# Nanobody recognition of a putative transcriptional regulator from Hyella patelloides

The target is a putative transcriptional regulator from Hyella patelloides, possibly a single domain of that protein.

Target sequence: MTRKFMNKRKELGLTQRQVAEAVGVTVQTVSNWETGLYNPKLTLEQVDKLCQVLQSDIKEVKEMFVS

Starting nanobody: DVQLVESGGGLVQAGGSLRVSCAASGRTFDKYNMGWFRQAPGKEREFVAAIQTVGDITYYADSVKGRFTISRDSAKNTVYLQMNSLKPEDTAVYYCAAVNPYKGGRAYKPSNWAYWGQGTQVTVSS

Computed backbone of the complex, before any changes:
């Protein structure tokens, strides 16, 4: 379930565009993560950027996408 | 090991502007999110603004939105806080701080921040 990811993004006051640009994906990709249609499939560098933009370590980010 | 040194504080008239600076030692700018906090006499240290290392995403306390701008110059390892439309309520010691980019949160509580400068006094007279 990716609802934790959306809650974290909103808690930080981040737009989907800010996350997308930080990670190097499209805004639609971020939207699809939030609706639960897709899980992230990212390079290691992209995972690192996702962790940084969400101000969370990899363990916390993984939990945001666990269903 | 991170050292942060603030400068640029002073006395300014209400409605005026002032820019404070924070010089960081080493590669703090590349490793840490940077921020500004302030503490008025008799009050707790409060969040003012932060800038993330990734994307230069900025955050502001509601009390300063539209008036203050945080920015950074990576070539100088320096973070700035441009303060416009200053009010007497902005009078405080302003502290630069750094935090691990994988920690923190929107609230940016002081206890989450690992490194602190000594502070610079900003006084806004009416």
């Amino acid at each position: 379930m990716t609802r934790k990811f959306m809650n974290k993004r909103k808690e930080l006051g981040l737009t989907q565009r800010q996350v997308a640009e930080a990670v190097g994906v499209t805004v639609q990709t971020v939207s699809n993560w939030e609706t639960g249609l897709y899980n992230p499939k990212l390079t290691l560098e992209q995972v690192d950027k996702l962790c940084q933009v969400l101000q969370s370590d990899i363990k916390e980010v993984k939990e945001m996408f666990v269903s | 090991d991170v050292q942060l040194v603030e400068s640029g504080g002073g006395l300014v008239q209400a409605g005026g502007s002032l820019r404070v600076s924070c010089a960081a030692s080493g590669r703090t700018f590349d490793k840490y999110n940077m921020g500004w906090f302030r503490q008025a006499p008799g009050k707790e240290r409060e969040f003012v603004a932060a800038i993330q290392t990734v994307g230069d995403i900025t955050y502001y306390a509601d009390s300063v939105k539209g008036r203050f701008t945080i920015s950074r110059d990576s070539a100088k390892n320096t973070v700035y806080l441009q303060m416009n439309s200053l009010k007497p309520e902005d009078t405080a010691v302003y502290y630069c701080a750094a935090v691990n980019p994988y920690k923190g949160g929107r609230a940016y509580k002081p206890s989450n921040w690992a490194y602190w400068g000594q502070g610079t006094q900003v006084t806004v007279s009416s």

The site joins two stretches of helix and loop, Glu11 to Ala22 and Asp48 to Glu60, where nonpolar side chains lie among glutamines and charged residues. The nanobody engages it mainly through CDR2 and CDR3. Numbering is sequential along each chain and follows no antibody scheme. Nothing here is measured: all structures and outcomes are computed predictions.

## CDR3 along the target's helix

The starting design is the first running best. Predicted binding after Pro101→Gln and Tyr108→Leu is on par with it. Proline only grazes the target, whereas glutamine rests against target Gln52, and the binder's own Gln52 gains a hydrogen bond to target Gln55. Position 108 makes no steady contact in either form. The added contacts bring no clear advantage, and neither change is kept.

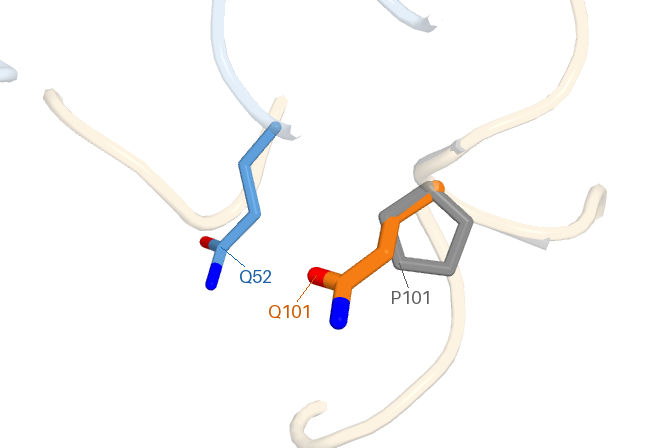
Pro101→Gln beside target Gln52, with the old side chain in gray, the new one in orange and the target in blue. Dashes in these pictures mark polar contacts in a single prediction; the description keeps to bonds found in a majority of the models.

Taken together, Tyr102→Gln and Arg106→Leu appear to disfavor binding in the prediction. Binder Tyr102 hydrogen-bonds to target Asp48, lies against Asp48, Cys51 and Gln52, and pairs its backbone with those of target Ser56 and Asp57. Binder Arg106 leans on target Leu12. The variant cannot be placed reliably and is dropped. Loss of the aromatic ring is a plausible cause, though the changes are not separated.

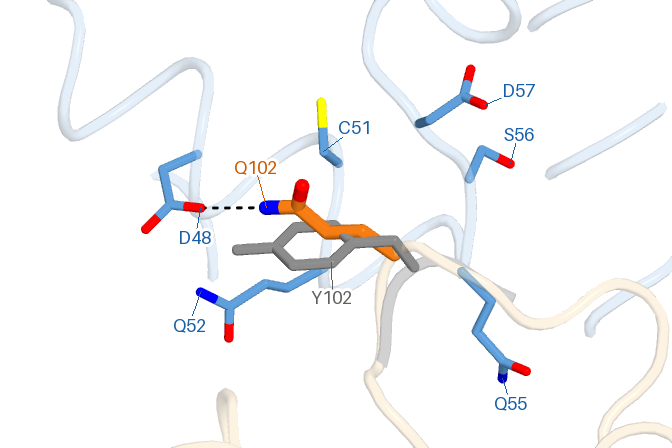
Tyr102→Gln among target Asp48, Cys51, Gln52 and Gln55 to Asp57.

For binding to the target, Tyr59→Phe with Tyr102→Ser is predicted to be detrimental. Phenylalanine lacks the hydroxyl that bonds to target Gln55, and serine is too short to cover the helix as Tyr102 does. No dependable complex emerges, and the pair is discarded. Both designs lacking Tyr102 fare worse, which suggests, without isolating it, that this tyrosine matters.

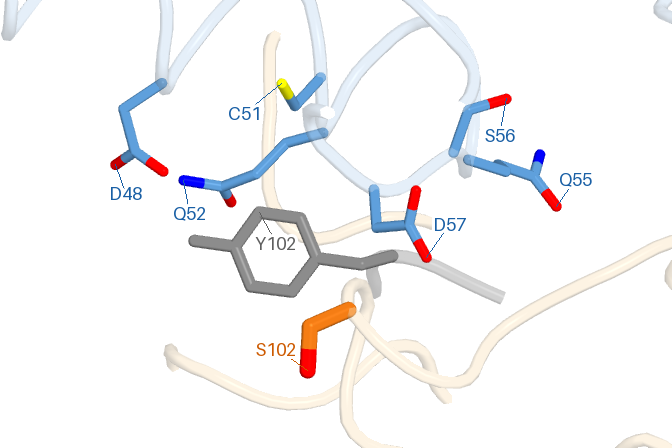
Tyr102→Ser, laid onto the earlier design's pose, with target Asp48, Cys51, Gln52 and Gln55 to Asp57.

## The flanks of CDR2 and CDR3

Predicted binding after Gly55→Ala and Pro101→Leu is better than that of the running best. Alanine reaches target Ala22, where glycine makes no steady contact, and leucine settles against target Gln52. Binder Tyr102 loses its backbone bond to target Asp57, but the added nonpolar contact may outweigh this. Both changes are carried forward, their separate shares unknown.

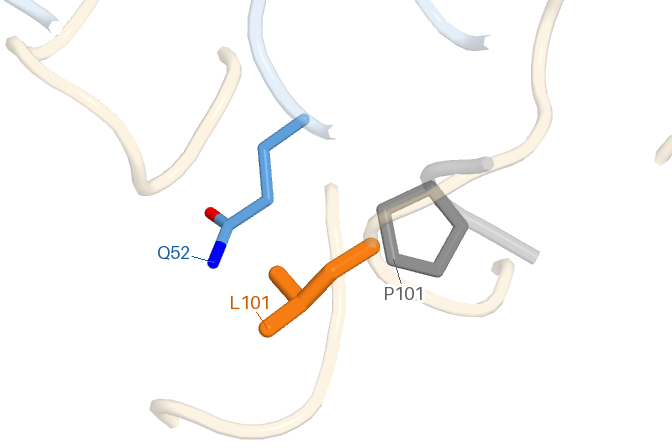
Pro101→Leu beside target Gln52.

As a group, Thr53→Lys, Arg106→Thr and Ala107→Pro appear to favor modelled binding. The binder shifts on the target: position 106 exchanges contact with target Leu12 for Glu11, and position 53, previously without a steady partner, brushes target Gln52. Position 107 has no lasting contact before or after, although proline may stiffen the loop. The contacts single out no cause, and all three changes enter the running best.

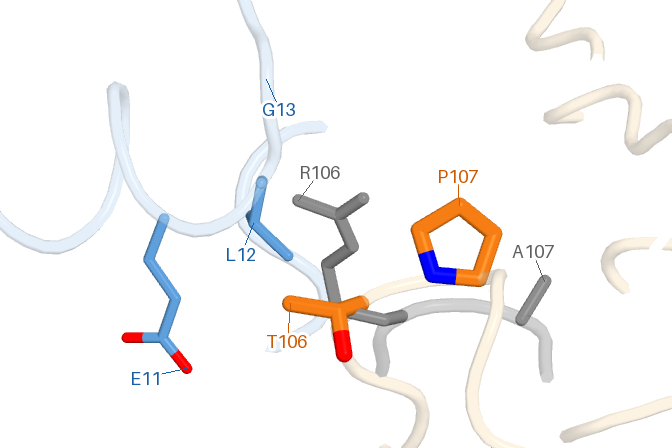
Arg106→Thr and Ala107→Pro near target Glu11, Leu12 and Gly13.

The pair Leu101→Glu and Gly104→Gln is predicted to be strongly detrimental. Glutamate replaces the leucine lying against target Gln52 and may bring a negative charge too near target Asp48. Glutamine adds bulk where glycine skims target Gln55. Either could be responsible, since the variant has no trustworthy placement, and neither is retained.

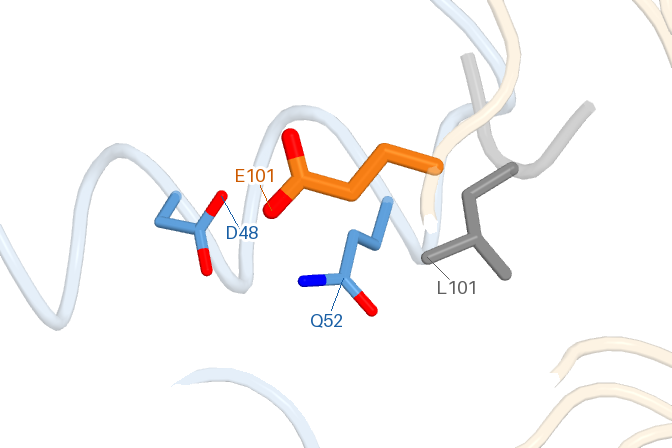
Leu101→Glu with target Asp48 and Gln52.

Computed binding after Thr106→Glu is far worse than that of the running best. Threonine sits against target Glu11, so the change would set two carboxylates side by side. Repulsion is the likely explanation, inferred from the old contact because the new complex is uncertain. Thr106 stays.

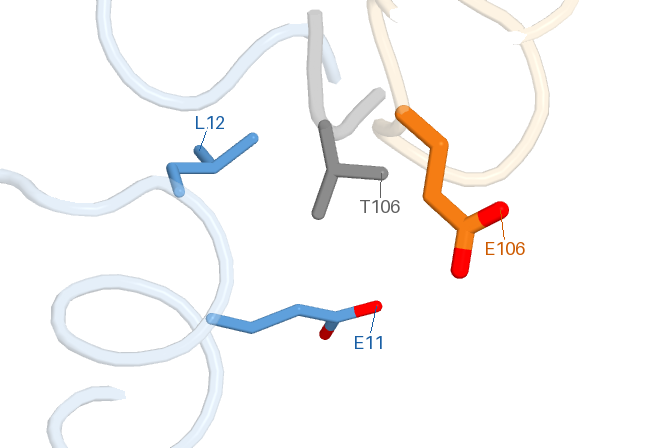
Thr106→Glu beside target Glu11 and Leu12.

## Around target Gln55 and the neighboring leucines

Taken together, Asn33→Gly and Tyr59→His appear to disfavor predicted binding severely. Asn33, in the binder's CDR1, lightly touches target Gln55, while Tyr59 now only skirts target Leu12, Leu14 and Gln55. These faint contacts do not explain so large a loss, and the variant yields no reliable structure to inspect. The pair is set aside.

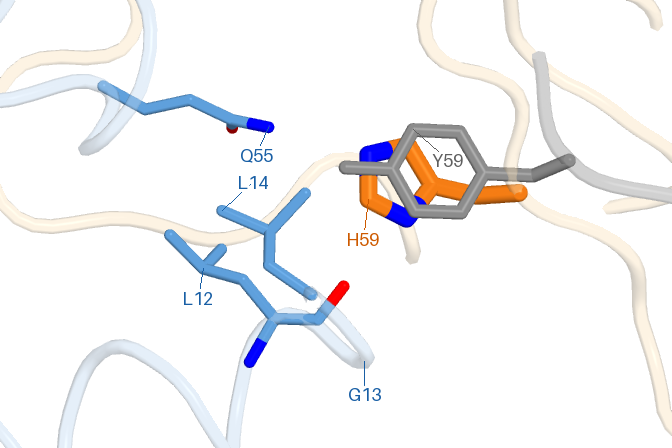
Tyr59→His near target Leu12, Gly13, Leu14 and Gln55.

For binding to the target, Gly105→Gln is predicted to be highly detrimental. The glycine hydrogen-bonds through its backbone to target Gln55. Glycine permits close approach and backbone angles that other residues resist, so a side chain may spoil this arrangement. The variant finds no convincing position, and glycine remains.

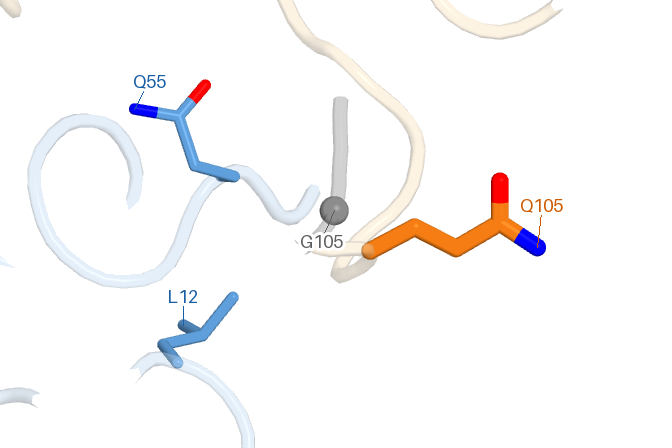
Gly105→Gln with target Leu12 and Gln55.

Modelled binding after Gln52→Arg, Lys53→Arg and Ile57→Phe in the binder is far worse than that of the running best. Binder Gln52 hydrogen-bonds to the backbone of target Gln52, a residue that Lys53 brushes, and binder Ile57 fits against target Leu14 and Gln18. All three replacements are larger and may overcrowd CDR2, though the resulting geometry is uncertain. None is adopted.

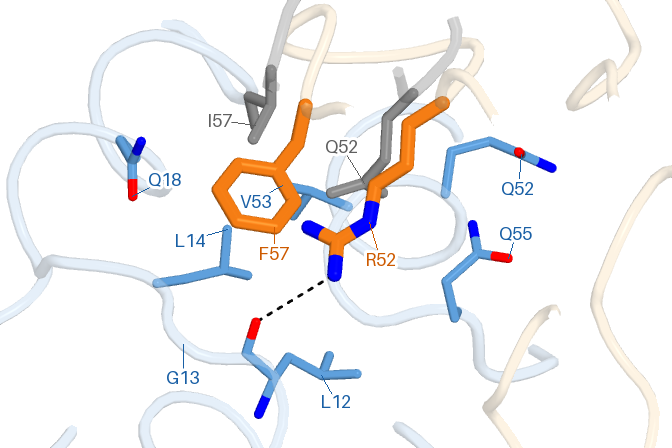
Binder Gln52→Arg and Ile57→Phe amid target Leu14, Gln18, Gln52, Val53 and Gln55.

Taken on its own, Thr106→Val appears to be binding-neutral in the prediction. Valine has nearly the shape of threonine and meets target Glu11 in the same way. The hydroxyl therefore seems dispensable, and a compact, uncharged side chain sufficient. The running best keeps threonine.

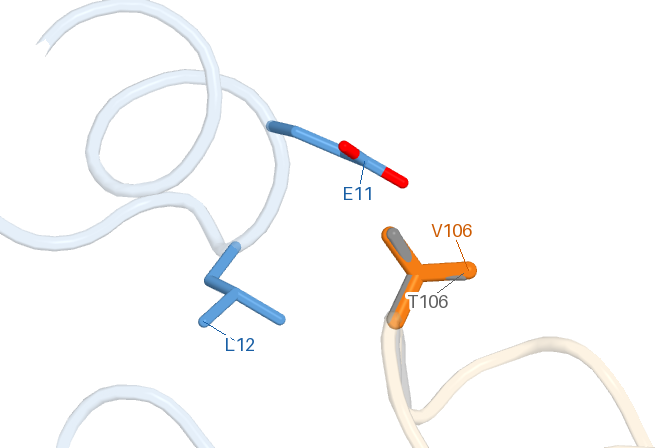
Thr106→Val beside target Glu11 and Leu12.

The single change Asn33→Ser is predicted to be strongly detrimental. The variant cannot be positioned with confidence, a result that the asparagine's glancing contact with target Gln55 does not explain. Since the design with glycine here also fares badly, Asn33 may support the shape of the binding loops. It is retained.

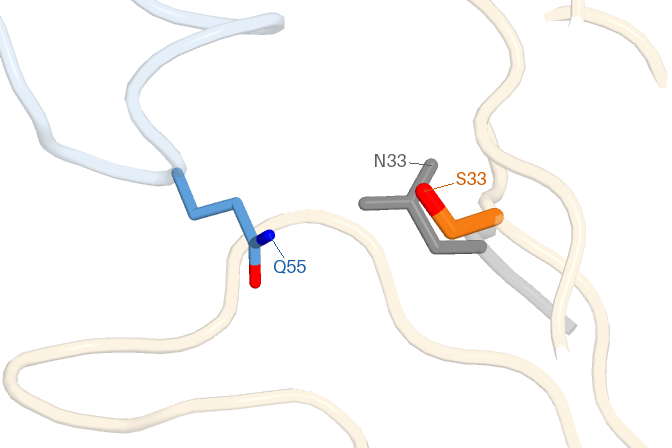
Asn33→Ser near target Gln55.

Predicted binding after Ala55→Tyr and Tyr59→Val is worse than that of the running best. Tyr55 extends the contact with target Ala22 to Glu21, while Val59 only grazes target Leu12, Gly13 and Leu14. Binder Gln52 and Ile57 gain contact with target Val53, and the backbone of binder Thr58 bonds to target Gln18. However, Ile57 leaves target Leu14, and target Gln52 loses both its backbone bond to binder Gln52 and its contact with Leu101. The lost interactions seem to be worth more than the new ones, and the design is dropped.

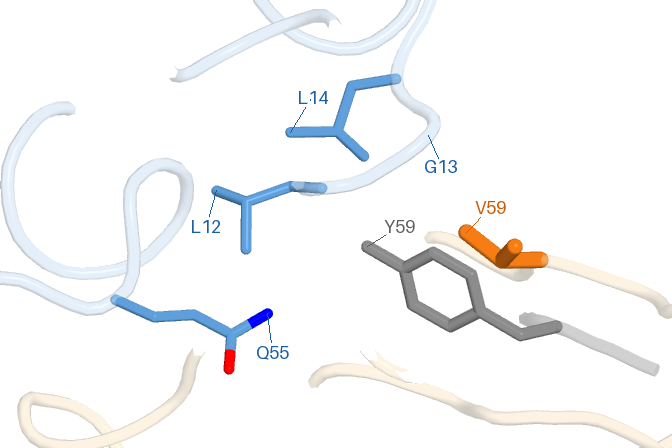
Tyr59→Val near target Leu12, Gly13, Leu14 and Gln55.

By itself, Gly105→Arg appears to disfavor computed binding sharply. As with glutamine, a well-defined complex with a backbone bond to target Gln55 gives way to an uncertain one. The similar result for neutral and charged side chains points to bulk or backbone geometry as the cause. Gly105 stays.

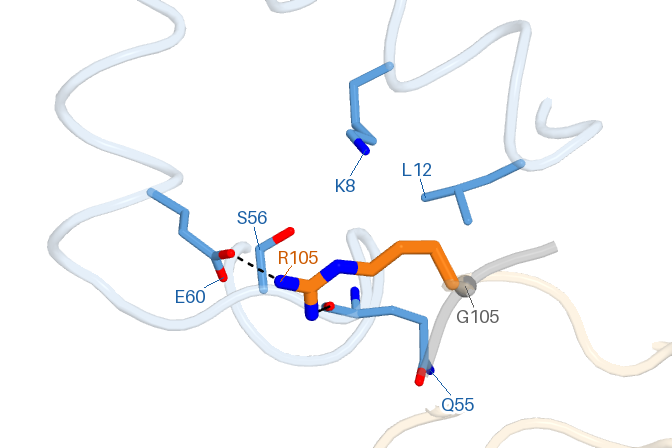
Gly105→Arg among target Lys8, Leu12, Gln55, Ser56 and Glu60.

For binding to the target, Tyr59→His alone is predicted to be beneficial. Histidine rests against target Leu14, which tyrosine only skims, and binder Val54 gains contact with target Lys49. The smaller ring may fit this spot more closely than either tyrosine or branched valine. The change joins the running best, and it implies that the earlier loss with Asn33→Gly and Tyr59→His stems chiefly from position 33.

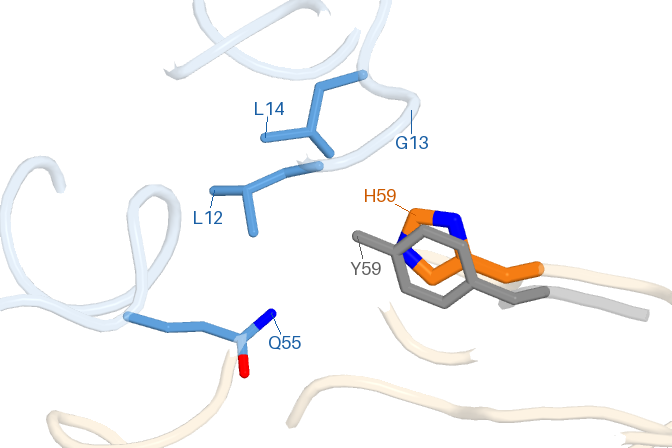
Tyr59→His with target Leu12, Gly13, Leu14 and Gln55.

## The charged margins of the site

Predicted binding after Gly104→Ser is worse than that of the running best. Where glycine brushes target Gln55, serine hydrogen-bonds to target Glu60. Binder His59 and Tyr108 also gain bonds to the backbone of target Leu12, and binder Gln52 meets target Gln55. Yet the backbone bond from Gly105 to target Gln55 disappears, suggesting that the original loop geometry matters more than the added bonds. The change is not kept.

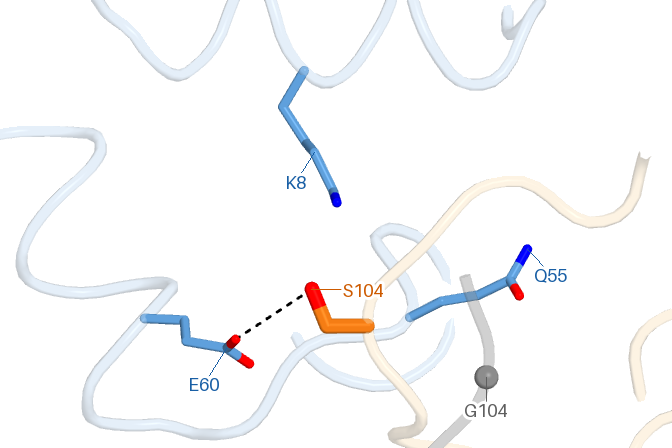
Gly104→Ser, with the old binder laid onto the new pose, near target Lys8, Gln55 and Glu60.

In combination, Lys53→His and Thr106→Lys appear to disfavor modelled binding greatly. Binder Lys53 lies near the like charge of target Lys49, and Thr106 now lightly touches target Glu11 and Leu12. Charge alone would argue for both changes, so these contacts do not explain the result. The variant has no reliable placement and is discarded.

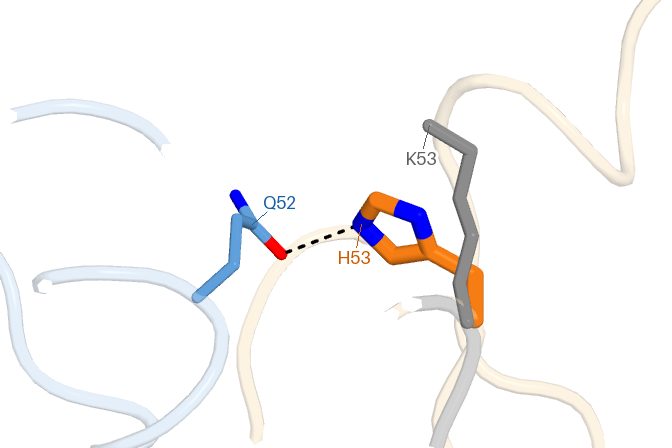
Lys53→His beside target Gln52.

## The interface as a whole

The overall best design carries Thr53→Lys, Gly55→Ala, Tyr59→His, Pro101→Leu, Arg106→Thr and Ala107→Pro. It is predicted to bind far better than the starting nanobody, with a confidently modelled interface.

Final sequence: DVQLVESGGGLVQAGGSLRVSCAASGRTFDKYNMGWFRQAPGKEREFVAAIQKVADITHYADSVKGRFTISRDSAKNTVYLQMNSLKPEDTAVYYCAAVNLYKGGTPYKPSNWAYWGQGTQVTVSS

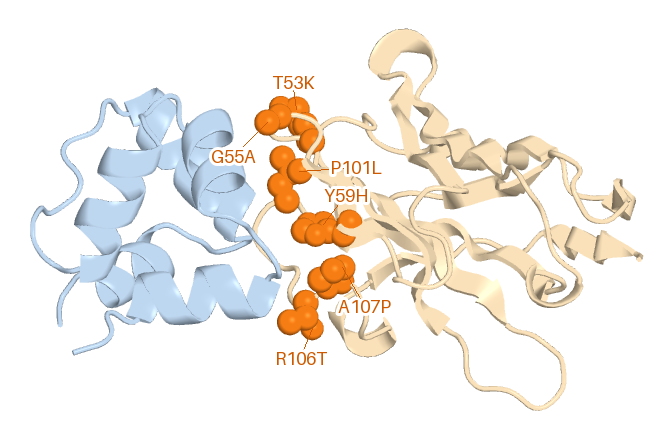
The whole final complex, with the target in pale blue, the binder in pale orange and side chains that differ from the start as orange spheres.

The predictions favor a CDR2 of modestly sized, closely fitting side chains. Binder Gln52 bonds to the backbone of target Gln52 and Val53, while Val54, Ala55 and Ile57 supply nonpolar contact across target Leu14, Gln18, Ala22 and the helix from Lys49 to Val53. Histidine at binder position 59, against target Leu14, is the only improvement traced to a single change.

In CDR3, they favor leucine at 101 against target Gln52, tyrosine at 102 reaching target Asp48, and glycines at 104 and 105 that preserve the backbone bond to target Gln55. Threonine or valine suits position 106, and CDR1 is best left with Asn33. They disfavor an acidic residue beside target Glu11, side chains on the two glycines and, less certainly, extra bulk in CDR2. New contacts tend not to pay when they displace the hydrogen bonds made by binder Gln52 and Gly105.